# Substitutions in a minibinder against a Vibrio XRE family transcriptional regulator

The target was an XRE family transcriptional regulator from Vibrio.

Target sequence: MTDKKKPAETLSVYLDKWGVKITEVVEVSGRTRSTVDEWWRRQDLAMLDMAVSAIIFNTAVTQKAKNFAIRRKLGA

Starting binder: MARSSRSSLAEARAELRALGLELLDELDSKGPSNPEATAEKVRRNYKKKKKGSDDDLLFVVMWHLRSFVAKVAGNPELREEAKEFFRA

The two are predicted to dock like this:
């Protein structure tokens, strides 16, 4: 069943599925917002997905580092 | 292109996981005394595997490696926890 009209997806909607803001992708890539918009326009999902993945891993590792620091203070 | 059963995000996550594990192995082998050089070595190895690939991709890879090494290089217990995380 493929006859139904698919809602248009924007870059913001795509990134929101992963809890990621466009500004974070700009920061991680070291590129301009215009370059990131170009990746979306070209559907270069390999670049966007790599940036999203780096953000996700950075968030997870940051949380582990915080949890470790908390445990270290408590167990001094 | 025909639809894939696997999303490109899953492939990207696997690649960054593998890079994280490689960095941890290098830190164990060479020690954490020069963590930025260790991250650079892992980045150079990645670049060799991805010859002629996106320079923009290399910026993201280096961001990943630098942010990771900065958190774990001086903390061997956190490095062991990170290994478990990346292997899961």
């Amino acid at each position: 069943m493929t006859d139904k009209k698919k809602p248009a997806e924007t870059l913001s909607v795509y990134l929101d599925k992963w809890g990621v803001k466009i500004t974070e992708v700009v920061e991680v890539s070291g590129r301009t917002r215009s370059t990131v918009d170009e990746w979306w326009r070209r559907q270069d999902l390999a670049m966007l997905d790599m940036a999203v993945s780096a953000i996700i891993f950075n968030t997870a590792v940051t949380q582990k580092a915080k949890n470790f620091a908390i445990r270290r203070k408590l167990g001094a | 292109m025909a639809r894939s059963s696997r999303s490109s995000l899953a492939e990207a996550r696997a690649e960054l996981r593998a890079l994280g594990l490689e960095l941890l192995d290098e830190l164990d082998s060479k020690g954490p005394s020069n963590p930025e050089a260790t991250a650079e070595k892992v980045r150079r190895n990645y670049k060799k595997k991805k010859k002629g690939s996106d320079d923009d991709l290399l910026f993201v890879v280096m961001w990943h490696l630098r942010s990771f090494v900065a958190k774990v290089a001086g903390n061997p217990e956190l490095r062991e926890e990170a290994k478990e995380f990346f292997r899961a």

All structures and outcomes below are computed predictions, and none has been tested experimentally.

## 1. N75D

Given N75D, the variant was expected to bind far less well than the starting design, which remained the current lead. The binder's loop residue Asn75 had rested against target Phe68, and with aspartate no reliable complex was obtained. A negative charge may be poorly tolerated beside that aromatic ring.

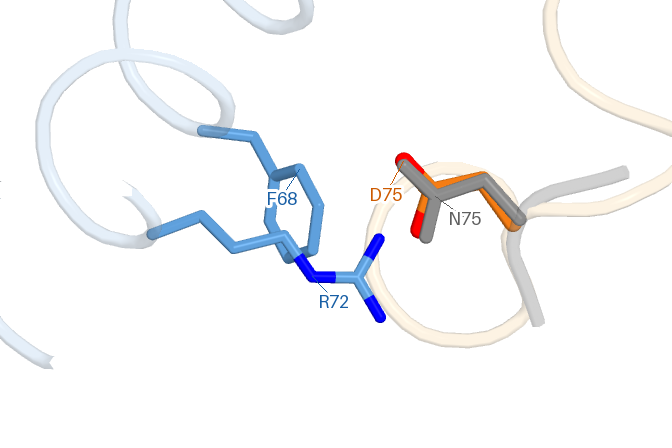
N75D laid onto the earlier pose near target Phe68 and Arg72, with the old side chain gray, the new one orange and target residues blue. These views use one predicted model apiece and draw its polar contacts as dashes; the text follows the consensus of the predictions, so the two can differ.

## 2. L9V/L57K

With L9V/L57K included, the binder was predicted to underperform the current lead. Leu9, in helix 1, had contacted target Trp18, Asp49 and Val52, while Leu57, in helix 3, had lain against target Met47 and Met50. The variant could not be placed with confidence. Either the shorter valine or a charge beside the methionines could have been responsible.

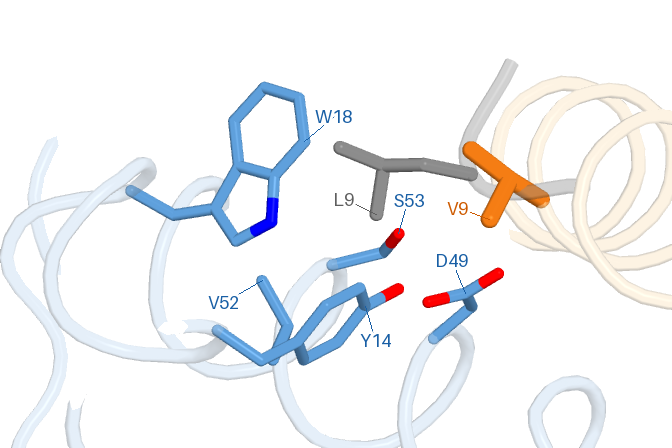
L9V laid onto the earlier pose, with target Trp18, Asp49 and Val52.

## 3. E15K/E77Y

Taken together, E15K/E77Y appeared to disfavor predicted binding strongly. Glu15 in helix 1 had touched target Met50, and Glu77 in helix 4 had touched target Phe68. Both acidic groups were removed, but the variant's position on the target was too uncertain to identify a cause.

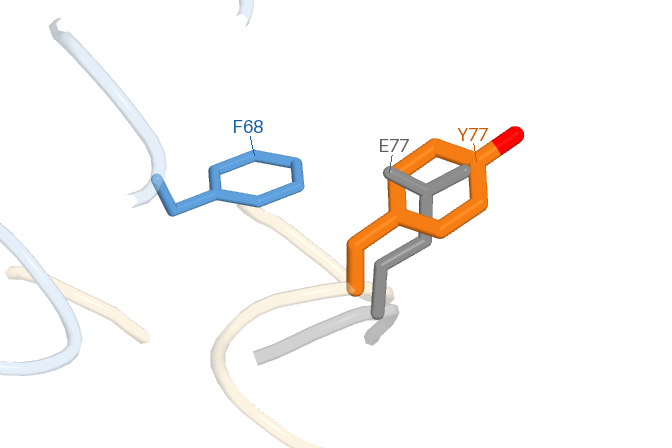
E77Y with target Phe68.

## 4. L9F/E15D/N75I/F85M

Versus the current lead, L9F/E15D/N75I/F85M bound about equally well in the prediction and was not retained. Phe9 kept the leucine's contacts and Ile75 stayed on target Phe68, whereas the shorter Asp15 only grazed target Met50. In helix 4, Met85 exchanged target Phe57 for Val61 while keeping Ala60 and Lys64. Individual gains and losses may have cancelled.

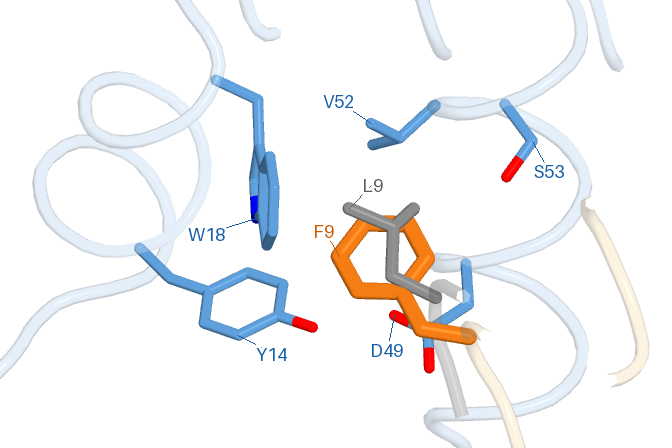
L9F with target Trp18, Asp49 and Val52.

## 5. H64F

Against the target, the H64F variant was predicted to perform better than the current lead, and replaced it. His64 in helix 3 had leaned on target Phe57; the phenylalanine met target Ala54 instead, and binder Leu9 lost touch with target Val52. A nonpolar ring probably suited this hydrophobic patch better than the polar imidazole.

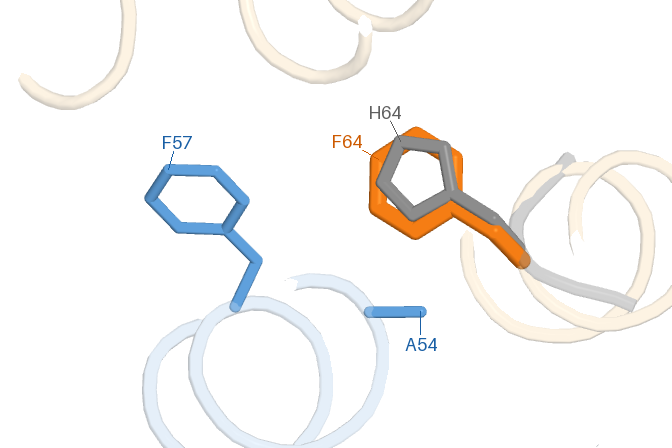
H64F with target Ala54 and Phe57.

## 6. R13Q

Given R13Q, the variant was expected to surpass the current lead, and it was carried forward. In helix 1, glutamine lay against target Phe57 as arginine had. Binder Phe64 now also reached that ring, and binder Asp56 gained a hydrogen bond to target Trp39. The smaller, neutral side chain may have let the helices settle more closely.

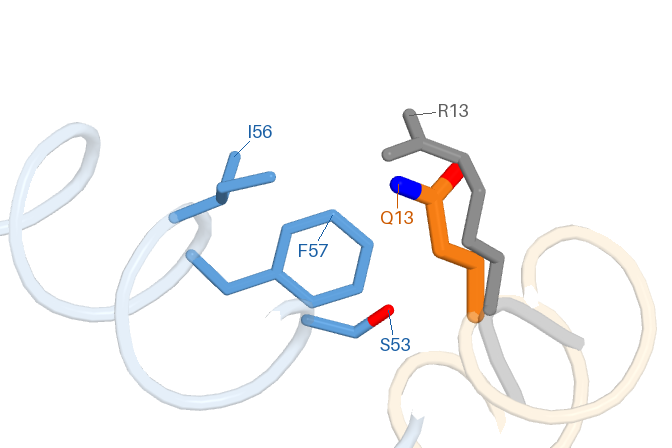
R13Q with target Ser53, Ile56 and Phe57.

## 7. D56Y

With D56Y in place, the binder was predicted to track the current lead closely, so the lead stood. Asp56 in helix 3 had formed a salt bridge with target Arg31 and a hydrogen bond to Trp39. Tyrosine lost both but packed against Arg31, Trp39 and Met47, so its ring may have compensated for the polar interactions.

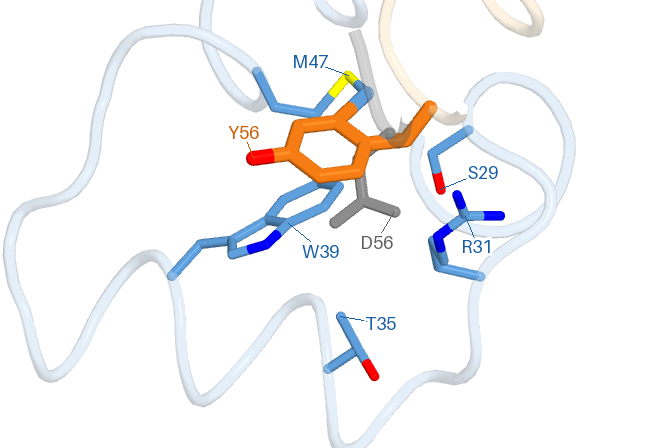
D56Y with target Arg31, Trp39 and Met47.

## 8. L9V

Taken on its own, L9V appeared neutral for predicted binding and was not kept. Valine still touched target Trp18 and Asp49, although the hydrogen bonds to Asp49 from the binder's Ser8 and the backbone at position 9 disappeared. This tolerance pointed to L57K as the likelier liability in variant 2, though the lead had since changed.

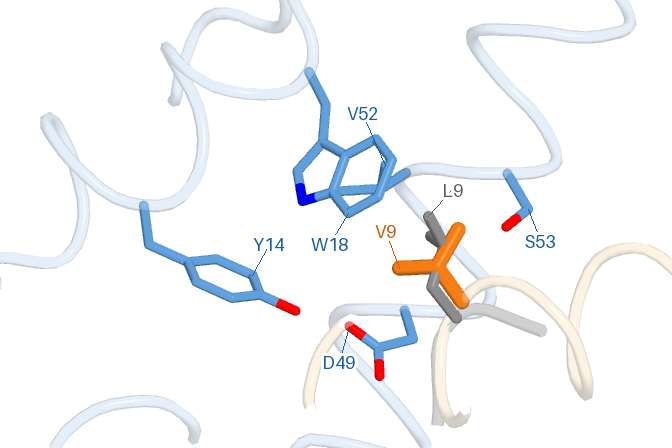
L9V with target Trp18, Asp49 and Val52.

## 9. Q13Y

Versus the current lead, Q13Y bound far worse in the prediction. Tyrosine kept the contact with target Phe57, but binder Glu15 and Phe59 left target Met50 and Arg31, respectively, and the Asp56 hydrogen bond to target Trp39 was lost. The bulky ring may have disturbed the binder's seating, although these modest shifts did not explain so large a drop.

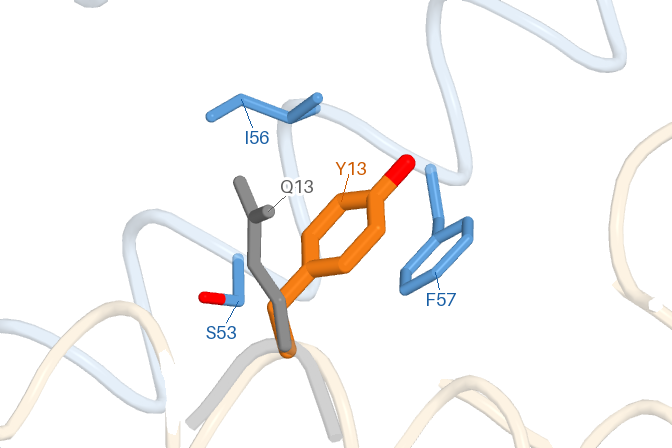
Q13Y with target Ser53, Ile56 and Phe57.

## 10. D56R/F64M

Against the target, the D56R/F64M variant was predicted to perform on par with the current lead, which was kept. Arg56 gave up target Arg31 and Trp39 and formed a salt bridge with target Asp44. Met64 retained target Ala54 but not Phe57, which binder Phe68 contacted instead. New partners may thus have offset the losses at both positions.

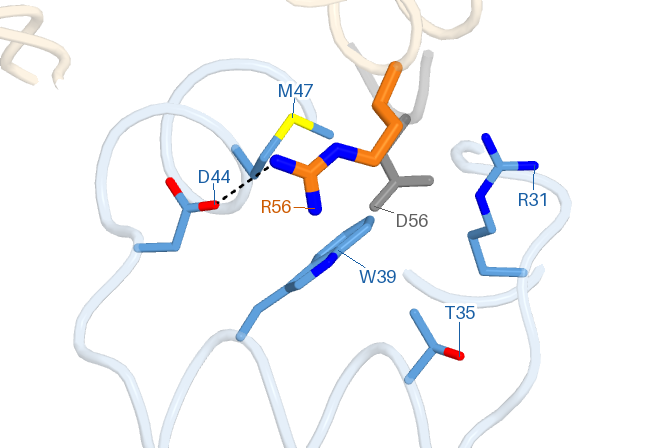
D56R with target Arg31, Trp39, Asp44 and Met47.

## 11. N75S

Given N75S, the variant was expected to equal the current lead in binding, and it was not adopted. Serine made only marginal contact with target Phe68, so close packing here seemed dispensable. Since isoleucine had also been accommodated in variant 4, the aspartate penalty probably arose from its charge.

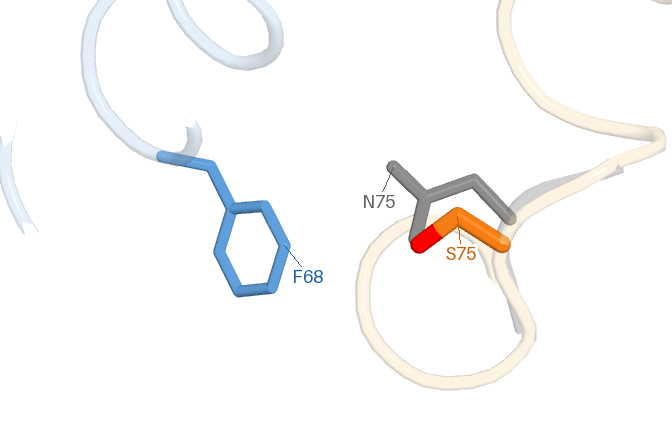
N75S with target Phe68.

## 12. R3L

With R3L included, predicted binding stayed close to that of the current lead, which remained unchanged. Neither arginine nor leucine made a persistent target contact from the binder's N-terminal loop, which plausibly explained why removing the charge mattered little.

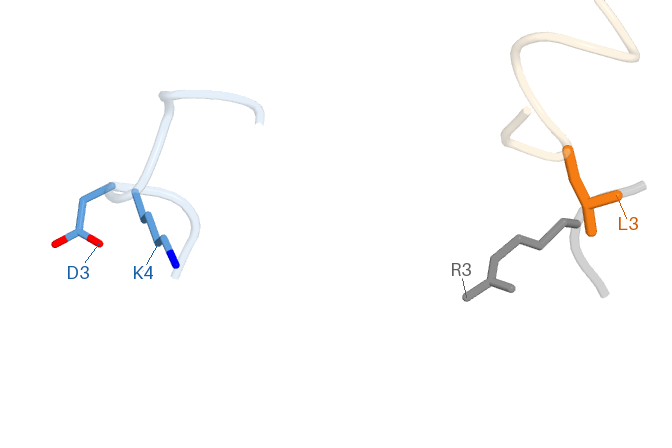
R3L with target Asp3 and Lys4.

## 13. F64W

By itself, F64W appeared neutral for predicted binding and was set aside. Tryptophan covered target Ala54 and Phe57 as phenylalanine had, while binder Asp56 lost its hydrogen bond to target Trp39. The site evidently had room for a larger ring but offered it no new partner.

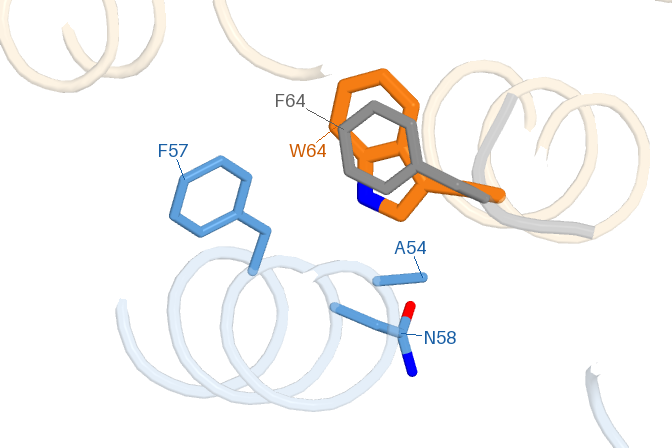
F64W with target Ala54, Phe57 and Asn58.

## 14. D54E/E81D

Versus the current lead, D54E/E81D was computed to bind equally well and was not retained. In the loop before helix 3, Glu54 remained near the like charge of target Asp44. In helix 4, shortening Glu81 moved its salt bridge from target Arg71 to Lys64. The charge pairings were therefore similar overall.

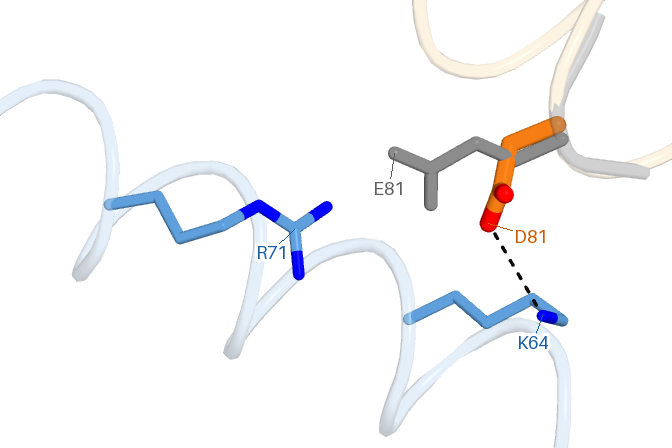
E81D with target Lys64 and Arg71.

## 15. L78F

Against the target, the L78F variant was predicted to outperform the current lead, and succeeded it. Leu78 in helix 4 had touched target Lys64 and Ala65; phenylalanine kept both and added Val61 and Phe68. Binder Phe86 also reached target Val61. The larger ring probably covered this largely nonpolar face of the target helix more completely.

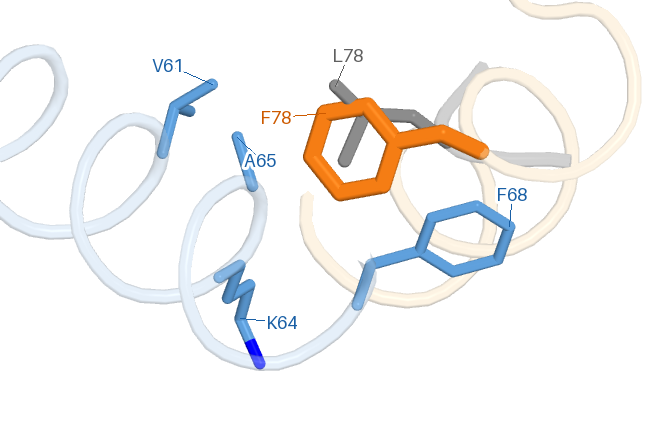
L78F with target Val61, Lys64, Ala65 and Phe68.

## 16. L9M/L57I

Given L9M/L57I, the variant was expected to bind better than the current lead, and both substitutions were kept. Met9 contacted target Trp18, Asp49 and Val52, and Ile57 contacted target Met47 and Met50, just as the leucines had. A few contacts elsewhere were lost. Better shape matching was possible, but the contacts neither explained the gain nor assigned it to one substitution.

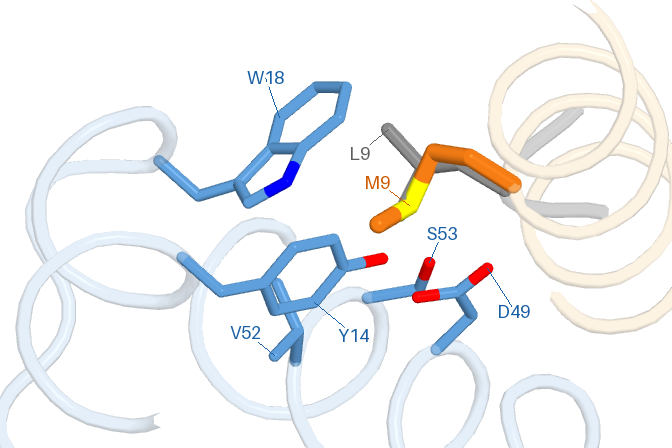
L9M with target Trp18, Asp49 and Val52.

## 17. S8N/M9A/Q13F/I57Y

With S8N/M9A/Q13F/I57Y included, the binder was predicted to underperform the current lead. Asn8 lost the serine's hydrogen bonds to target Asp49 and the Leu45 backbone, and Ala9 no longer packed against target Asp49 or Val52. Phe13 spread over target Ser53, Ile56 and Phe57, while Tyr57 kept both methionine contacts. A looser start to helix 1 or another ring at position 13 could have contributed; neither was isolated.

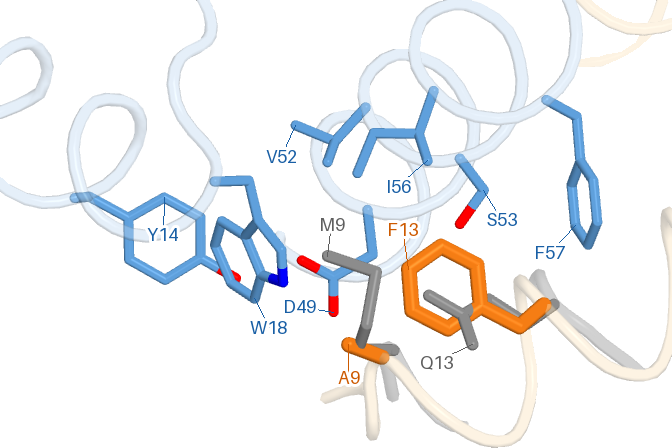
M9A and Q13F with target Trp18, Asp49, Val52, Ser53, Ile56 and Phe57.

## 18. L16M/F59R/S67N/E80A

Taken together, L16M/F59R/S67N/E80A appeared to favor predicted binding, and the variant became the current lead. Met16 in helix 1 kept the leucine's contacts with target Met50, Ser53, Ala54 and Phe57. In helix 3, Arg59 retained target Ser29 but lost Val28 and Gly30, and Asn67, like serine, only brushed target Asn58. Position 80 had no stable target contact before or after. Binder Ala12 gained a backbone hydrogen bond to target Ser53, and Phe64 regained target Phe57. These changes suggested closer seating, though no single substitution could be credited.

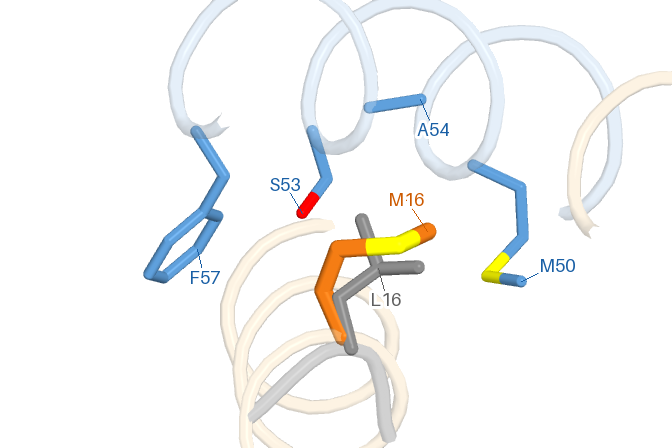
L16M with target Met50, Ser53, Ala54 and Phe57.

## Final design and interface preferences

Variant 18 was the best design overall, with a confidently modelled interface and far better predicted binding than the start. It carried L9M/R13Q/L16M/L57I/F59R/H64F/S67N/L78F/E80A.

Final binder: MARSSRSSMAEAQAEMRALGLELLDELDSKGPSNPEATAEKVRRNYKKKKKGSDDDILRVVMWFLRNFVAKVAGNPEFRAEAKEFFRA

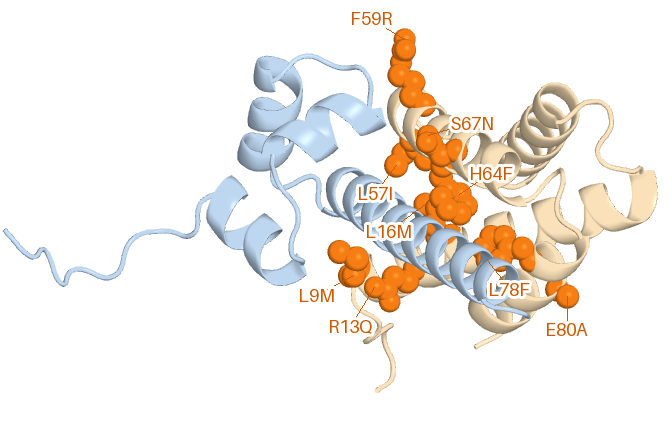
The final complex, with the target pale blue, the binder pale orange and side chains that differ from the start as orange spheres.

The predictions favored hydrophobic coverage of the target's helical surface from Met47 to Phe68. The clearest gains in packing came from phenylalanine at binder position 64, over target Ala54 and Phe57, and at 78, between target Val61 and Phe68. The final design also placed medium-sized nonpolar side chains at 9, 16 and 57, against target Trp18, Met50 and Met47. Binder Val60, Trp63, Phe68 and Phe86 extended this surface, and Lys71 hydrogen-bonded to target Asn58 and Thr62, but these were never varied.

Beside target Phe57, binder position 13 favored the neutral glutamine over arginine and especially tyrosine. The polar edges were more permissive: position 56 accepted acidic or aromatic side chains, and positions 56 and 81 could switch salt-bridge partners in combined variants. The predictions argued against aspartate at 75, the E15K/E77Y pair and, more tentatively, any aromatic ring at 13 or lysine at 57 beside the target's methionines.